The target is a UPAR/Ly6 domain-containing protein from deer (Cervidae).

Target sequence: MILLPIVLMTLECFQCYRVNASGVCESRGGTCQTKENQQCFLRKIYEGGKLSYGHQGCSQLCIPMKLFNLNITVEYKCCQDSPLCNKF

Starting minibinder sequence: NKKIKKIMIEIIKKIQKLEGNREEILKEVKKTAKKILPNYLEAKKKEGEEEEEEIEKEAEEILKFIMDVIEEFIKLQLKKGGKSKQTIQVEFE

The predicted pose of the binder on its target:
Amino acid sequence: MILLPIVLMTLECFQCYRVNASGVCESRGGTCQTKENQQCFLRKIYEGGKLSYGHQGCSQLCIPMKLFNLNITVEYKCCQDSPLCNKF
Amino acid sequence: NKKIKKIMIEIIKKIQKLEGNREEILKEVKKTAKKILPNYLEAKKKEGEEEEEEIEKEAEEILKFIMDVIEEFIKLQLKKGGKSKQTIQVEFE
């Protein structure tokens, strides 16, 4: 029996400096490849309860969380389960 | 991530009732982060798991992450007709 080696996979993520409320990248969009210990990240900014803009990319420090008050919510999401998992 | 979450919570608690303009609040956030981070570094050094250079690099990355997260929120909060009192809550998944 031959055991196949476990291959550490790099992950392709959406990369966009600024995604507008309609889900369109206002910057030059594209993708990035995760480096060792990186994940795809997605950051959504809500103002007055409405989605305002966001950011997508690759990051080694990503913590799923929300920072919020009565008017503003900033949602941080992280994923590594599939390519391009950080959809807006 | 557990240690970063604790640092984030502590910083948010300290700035929760601060009043001031954006620059003053961000100055206090940075000051608080710089006080907390050395304690983390000293604990890591005593464990002896990593070399001092790697520990310092990790600390710089953590500080940058925390400052980026907090600064973005504060800028949004004080963007329009900014009030000085900070009412920030955090929820981890």
């Amino acid at each position: 029996m031959i055991l196949l080696p476990i291959v550490l996979m790099t992950l392709e993520c959406f990369q966009c400096y600024r995604v507008n409320a309609s889900g369109v990248c206002e910057s030059r969009g594209g993708t990035c490849q995760t480096k060792e210990n990186q994940q795809c990240f997605l950051r959504k900014i809500y103002e007055g309860g409405k989605l305002s803009y966001g950011h997508q990319g690759c990051s080694q420090l990503c913590i799923p969380m929300k920072l919020f008050n009565l008017n503003i919510t900033v949602e941080y999401k992280c994923c590594q389960d599939s390519p391009l998992c950080n959809k807006f | 991530n557990k240690k970063i979450k604790k640092i984030m919570i502590e910083i948010i608690k300290k700035i929760q009732k601060l009043e001031g303009n954006r620059e003053e609040i961000l100055k206090e956030v940075k000051k608080t982060a710089k006080k907390i981070l050395p304690n983390y570094l000293e604990a890591k050094k005593k464990e002896g798991e990593e070399e001092e250079e790697e520990i310092e690099k990790e600390a710089e990355e953590i500080l940058k992450f925390i400052m980026d997260v907090i600064e973005e929120f504060i800028k949004l909060q004080l963007k329009k007709g900014g009030k000085s009192k900070q009412t920030i809550q955090v929820e981890f998944e």

The structures and effects described here come from a structural model, so they are plausible predictions that no experiment has verified.

## Position 9

Ile9, in the binder's first helix, has no lasting contact with the target. What happens when I9K puts a charge there?

The mutant ranks about the same as the starting design, which remains our baseline. Lys9 makes no lasting contact either, which probably explains the indifference.

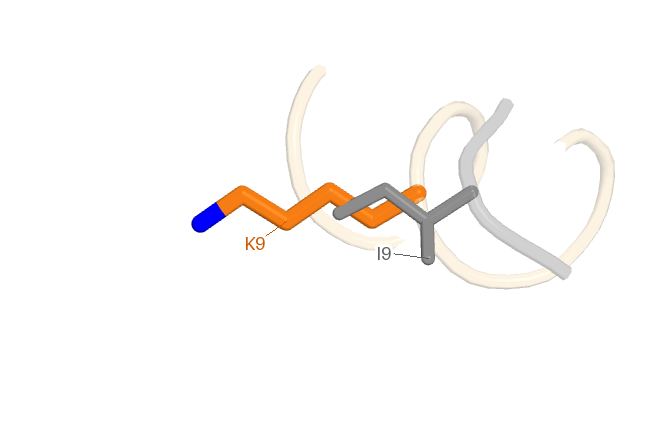
I9K, with no target residue near enough to draw; close-ups show the old side chain gray, the new orange and target residues blue. Only one of the repeated predictions is pictured each time, with dashes for its possible hydrogen bonds; the text counts only contacts that most of the models share.

## Position 61

Glu61, in binder helix 3, only grazes target Gln60 and Leu61. Does the aromatic ring of E61Y help?

The prediction hardly moves, and the baseline stays. Tyr61 does rest against both residues, but extra contact here seems to count for little.

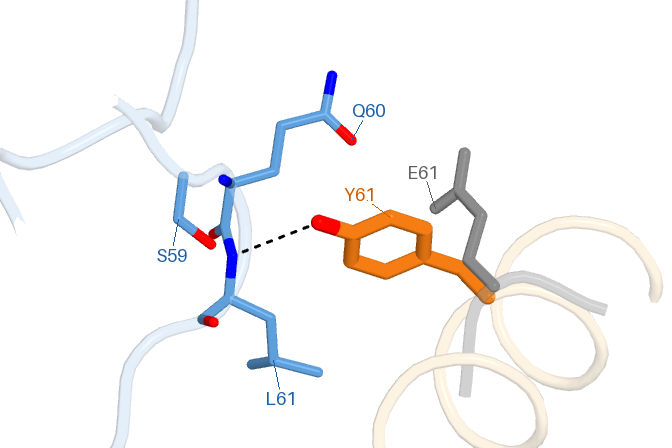
E61Y beside target Ser59, Gln60 and Leu61.

## Helix and strand together

Binder Val69 lies against target Met65, Leu67 and Tyr76, while binder Glu72 brushes target Arg43 and Tyr53. The binder's Gln89 and Glu93 make backbone hydrogen bonds to target Phe68 and Pro64, respectively. What if V69F, E72V, Q89V and E93I make all four more hydrophobic?

This mutant ranks far worse and is dropped. The model cannot place it reliably on the target, so we have no new contacts to read and cannot blame any single mutation.

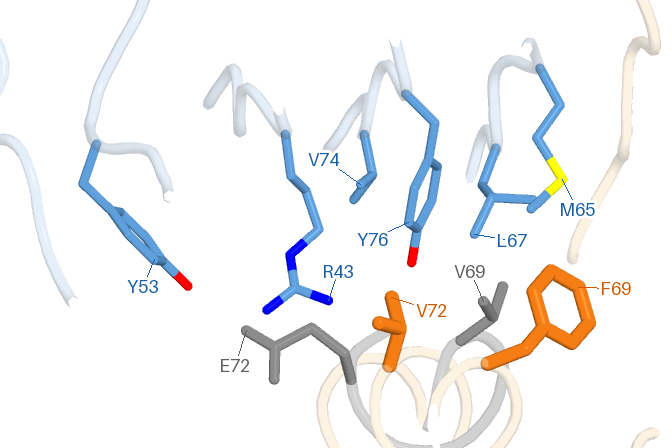
E72V and V69F with target Arg43, Tyr53, Met65, Leu67 and Tyr76.

## Tryptophan at 69

Suppose only binder Val69 changes. How does V69W fare against target Met65, Leu67 and Tyr76?

It is expected to reduce affinity, so valine stays. Trp69 touches target Met65 and Tyr76, with a backbone hydrogen bond to the latter, but loses Leu67. Binder Phe65 also parts from target Met65, suggesting that the large ring crowds its neighbours.

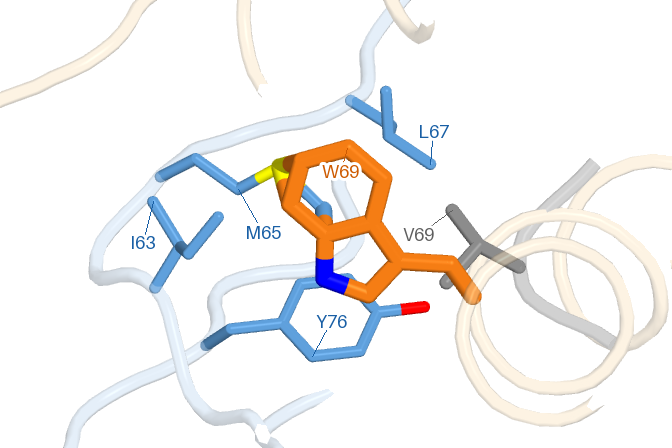
V69W among target Ile63, Met65, Leu67 and Tyr76.

## Positions 4, 65, 76 and 93

Binder Ile4 touches target Ile63, and binder Phe65 covers target Leu61, Ile63 and Met65. The binder's Leu76 meets target Ile45, Tyr53 and Ile72, and its Glu93 bonds to the backbone of target Pro64. What do I4T, F65V, L76K and E93R do together?

They come out far behind in the prediction and are discarded. No trustworthy bound structure emerges. Shrinking or charging several hydrophobic side chains is a plausible cause, though their effects cannot be separated.

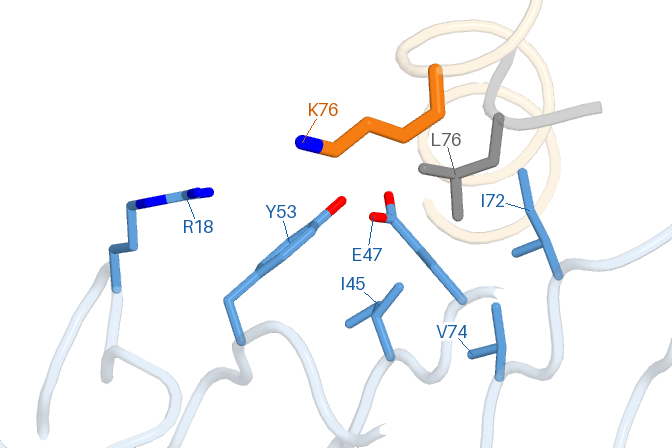
L76K near target Ile45, Glu47, Tyr53 and Ile72.

## Moving the aromatic rings

Binder Glu61 and Phe65 both lie by target Leu61. Binder Thr87 skims target Phe68 and Asn69, and binder Val90 sits against target Met65 and Leu67. Where do E61Y, F65V, T87L and V90W leave us?

The combination ranks worse, and the baseline holds. Tyr61 hydrogen-bonds to the backbone of target Gln60 and Leu61, but Val65 reaches only Leu61, and Leu87 and Trp90 make glancing contact. Since E61Y alone is neutral, lost packing at binder positions 65 and 90 may outweigh the gains.

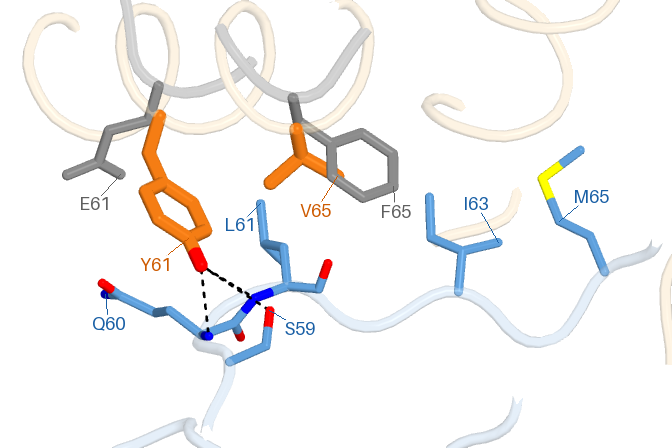
E61Y and F65V with target Gln60, Leu61, Ile63 and Met65.

## Position 62

Binder Ile62, in helix 3, just reaches target Leu61. Does removing a methyl group through I62V matter?

Predicted affinity is essentially unchanged, and isoleucine stays. Val62 keeps the same faint contact, so the methyl probably contributes little.

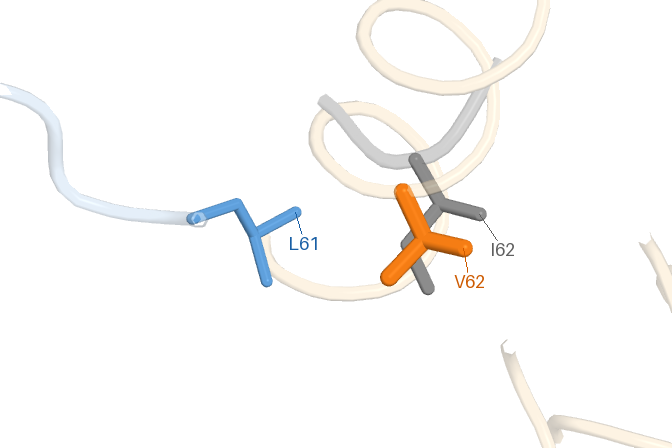
I62V next to target Leu61.

## Position 73

Phe73, in binder helix 3, nestles among target Leu67, Phe68, Asn69, Ile72 and Val74. What would you expect from F73E?

The mutation is expected to reduce affinity sharply and is rejected. Glu73 retains only target Leu67 and Val74, and binder Phe65, Val69 and Leu76 also lose contacts. A carboxylate is costly to bury and probably cannot replace the ring in this largely hydrophobic patch.

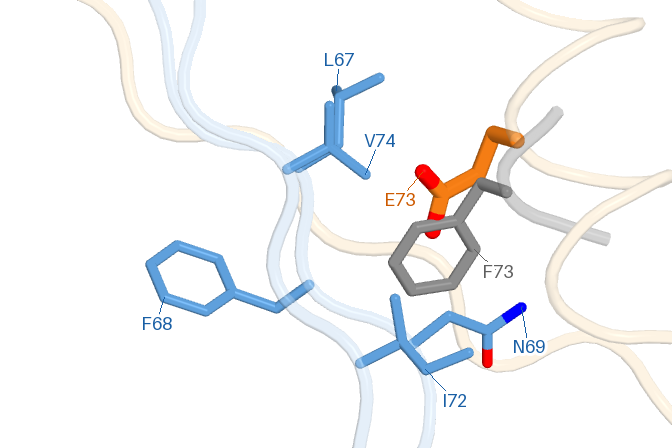
F73E amid target Leu67, Phe68, Asn69, Ile72 and Val74.

## Asparagine at 69

Return to binder Val69, against target Met65, Leu67 and Tyr76. What does the polar amide of V69N do?

This mutant ranks better and becomes the baseline. Binder Asn69 keeps target Met65 and Tyr76, gives up Leu67 and hydrogen-bonds to target Arg43. Contacts shift elsewhere too, but the likely advantage is a compact side chain that offers the arginine a partner.

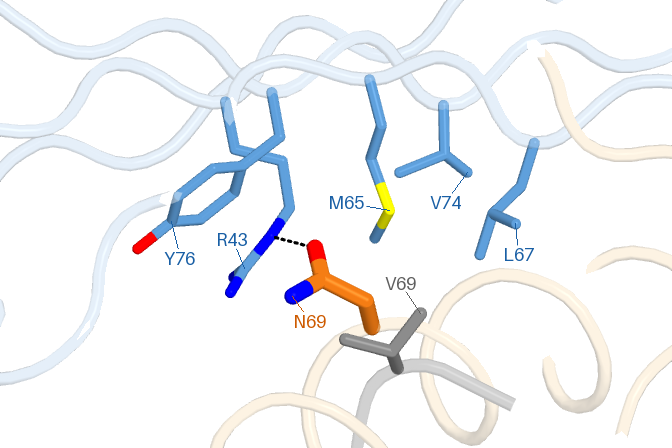
V69N with target Arg43, Met65, Leu67 and Tyr76.

## The amino terminus

Binder Asn1 now leans on target Ile63. How does N1S compare?

It comes out level and is not kept. Ser1 has no persistent contact, suggesting that this terminal interaction is dispensable.

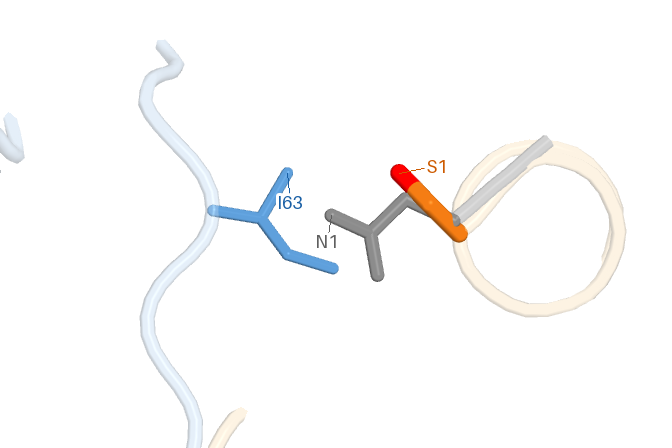
N1S near target Ile63.

## Position 89

Gln89, in the binder's strand, touches target Phe68 and pairs with its backbone. What follows from shortening it with Q89N?

The ranking is much the same, so glutamine stays. Asn89 preserves both interactions and adds a hydrogen bond to that backbone. The pairing, available to either residue, probably matters more.

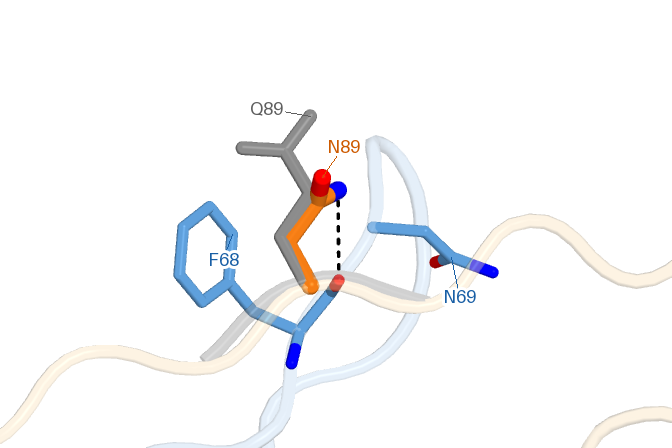
Q89N beside target Phe68 and Asn69.

## Tyrosine at 72

In this baseline, binder Glu72 contacts target Ile45, Tyr53 and His55, hydrogen-bonding to Tyr53. How does E72Y suit that surface?

It ranks far worse and is set aside. Tyr72 keeps target Ile45 and Tyr53 but loses His55 and the hydrogen bond, while binder Phe73 and Leu76 also shed contacts. Either lost interactions or added bulk could be responsible.

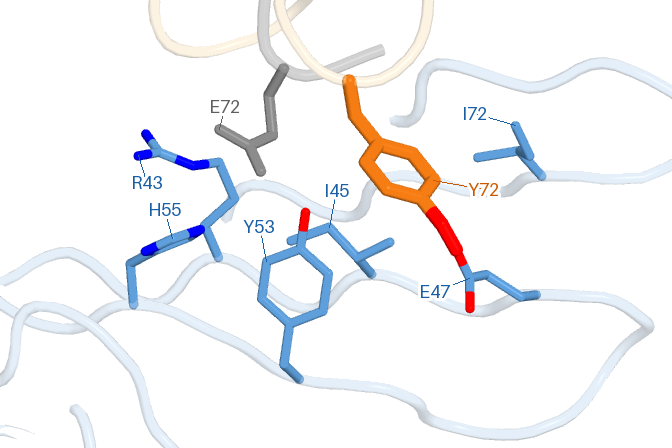
E72Y with target Arg43, Ile45, Tyr53 and His55.

## Alanine at 72

What if E72A instead trims that glutamate away from target Ile45, Tyr53 and His55?

The mutant comes out neither ahead nor behind, leaving the baseline unchanged. Ala72 touches only target Ile72, and binder Lys80 gains a hydrogen bond to target Asn71. The glutamate's contacts appear replaceable, making bulk the likelier problem with tyrosine.

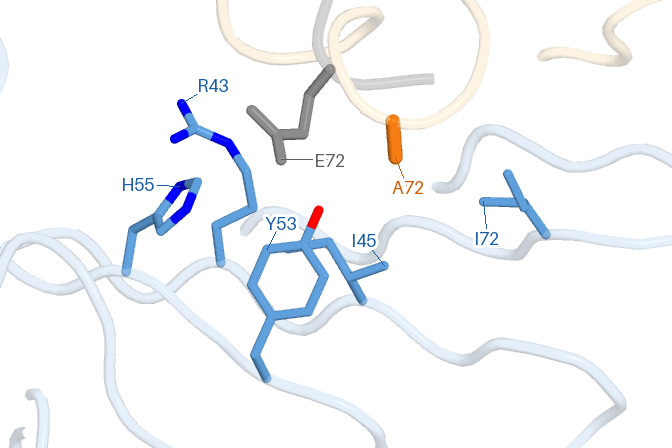
E72A with target Ile45, Tyr53, His55 and Ile72.

## Positions 61, 76, 87 and 89

Binder Glu61 meets target Gln60, and binder Leu76 meets target Ile45, Tyr53 and Ile72. The binder's Thr87 and Gln89 hydrogen-bond to target Asn69 and Phe68, respectively. What comes of E61M, L76A, T87N and Q89N?

Together they are expected to enhance affinity, and all four enter the baseline. Met61 stays on target Gln60, Ala76 keeps only target Ile72, Asn87 makes a backbone hydrogen bond with target Asn69, and Asn89 adds its bond to target Phe68. Binder Glu93 regains backbone pairing with target Pro64. The strand may sit better, but no single mutation can take the credit, and Q89N alone is neutral.

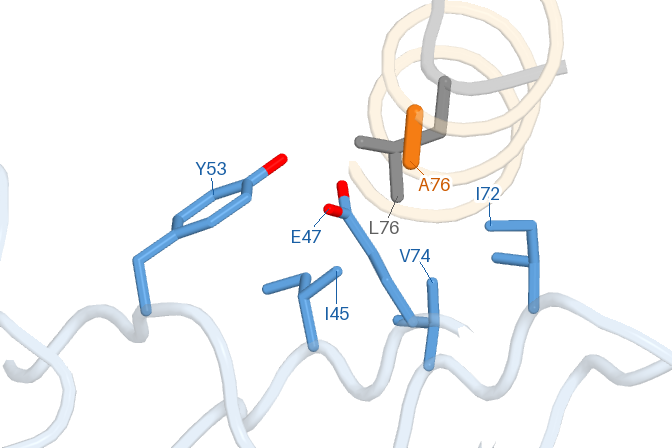
L76A near target Ile45, Tyr53 and Ile72.

## Position 50

Glu50 lies in a binder loop with no stable target contact. Does E50L make a difference?

It comes out ahead in the prediction and joins the baseline. Leu50 has no stable contact either. Target Asn69 exchanges its hydrogen bonds to binder Gln77 and Asn87 for one to Gln86, but the contacts do not explain the gain.

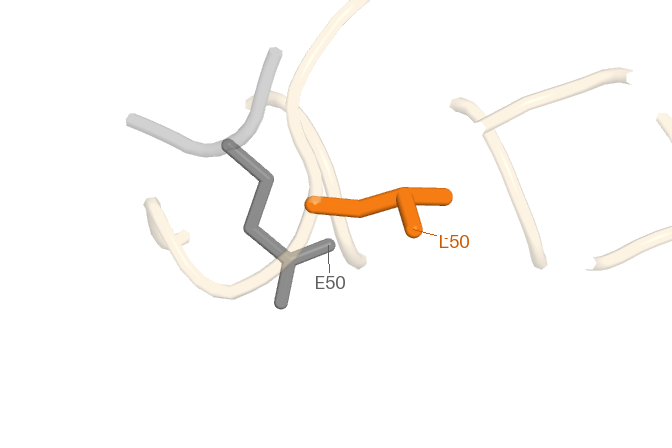
E50L, with no target residue close enough to draw.

## Isoleucine at 69

Binder Asn69 bonds to target Arg43 and touches Met65 and Tyr76. What does the hydrophobic side chain of N69I bring?

The mutant ranks worse, so asparagine stays. Ile69 adds contact with target Leu67 but forfeits the bond to Arg43, supporting the idea that this polar interaction is worth more than extra packing.

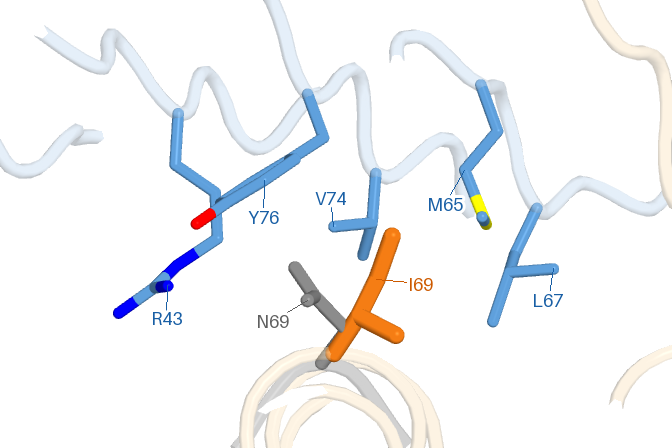
N69I among target Arg43, Met65, Leu67 and Tyr76.

## What the predictions favor

The best design carries E50L, E61M, V69N, L76A, T87N and Q89N, and ranks far better than the start.

Final sequence: NKKIKKIMIEIIKKIQKLEGNREEILKEVKKTAKKILPNYLEAKKKEGELEEEEIEKEAEMILKFIMDNIEEFIKAQLKKGGKSKQNINVEFE

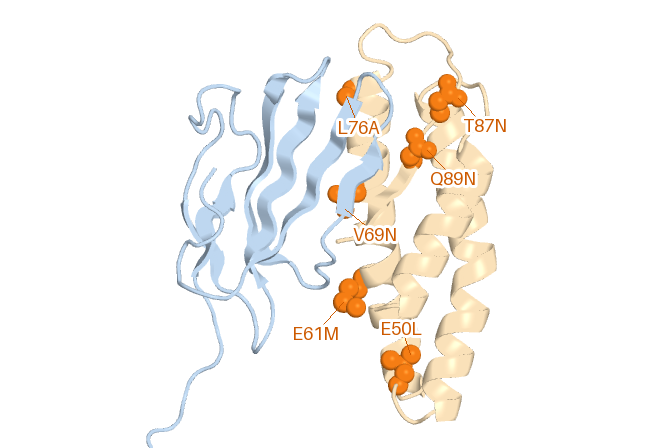
The final complex, with the target pale blue, the binder pale orange and side chains that differ from the start as orange spheres.

The predictions favor a binder whose helix 3 lays aromatic rings on the target's hydrophobic surface: Phe73 against target Leu67, Phe68, Ile72 and Val74, and probably Phe65, changed only in combinations, against target Leu61, Ile63 and Met65. Between them, binder position 69 does best with a compact polar asparagine that reaches target Arg43. Alongside, binder strand residues 89 and 91 pair with the backbone of target Phe68 and Lys66, while binder Ile4 and Met8 cover target Ile63 and Met65.

On the binder, position 72 accepts glutamate or alanine, alanine serves at 76 with its accompanying mutations, and leucine is favored at 50 for unclear reasons. The predictions discourage a negative charge at 73, bulky rings at 69 or 72, and stripping several hydrophobic contacts at once.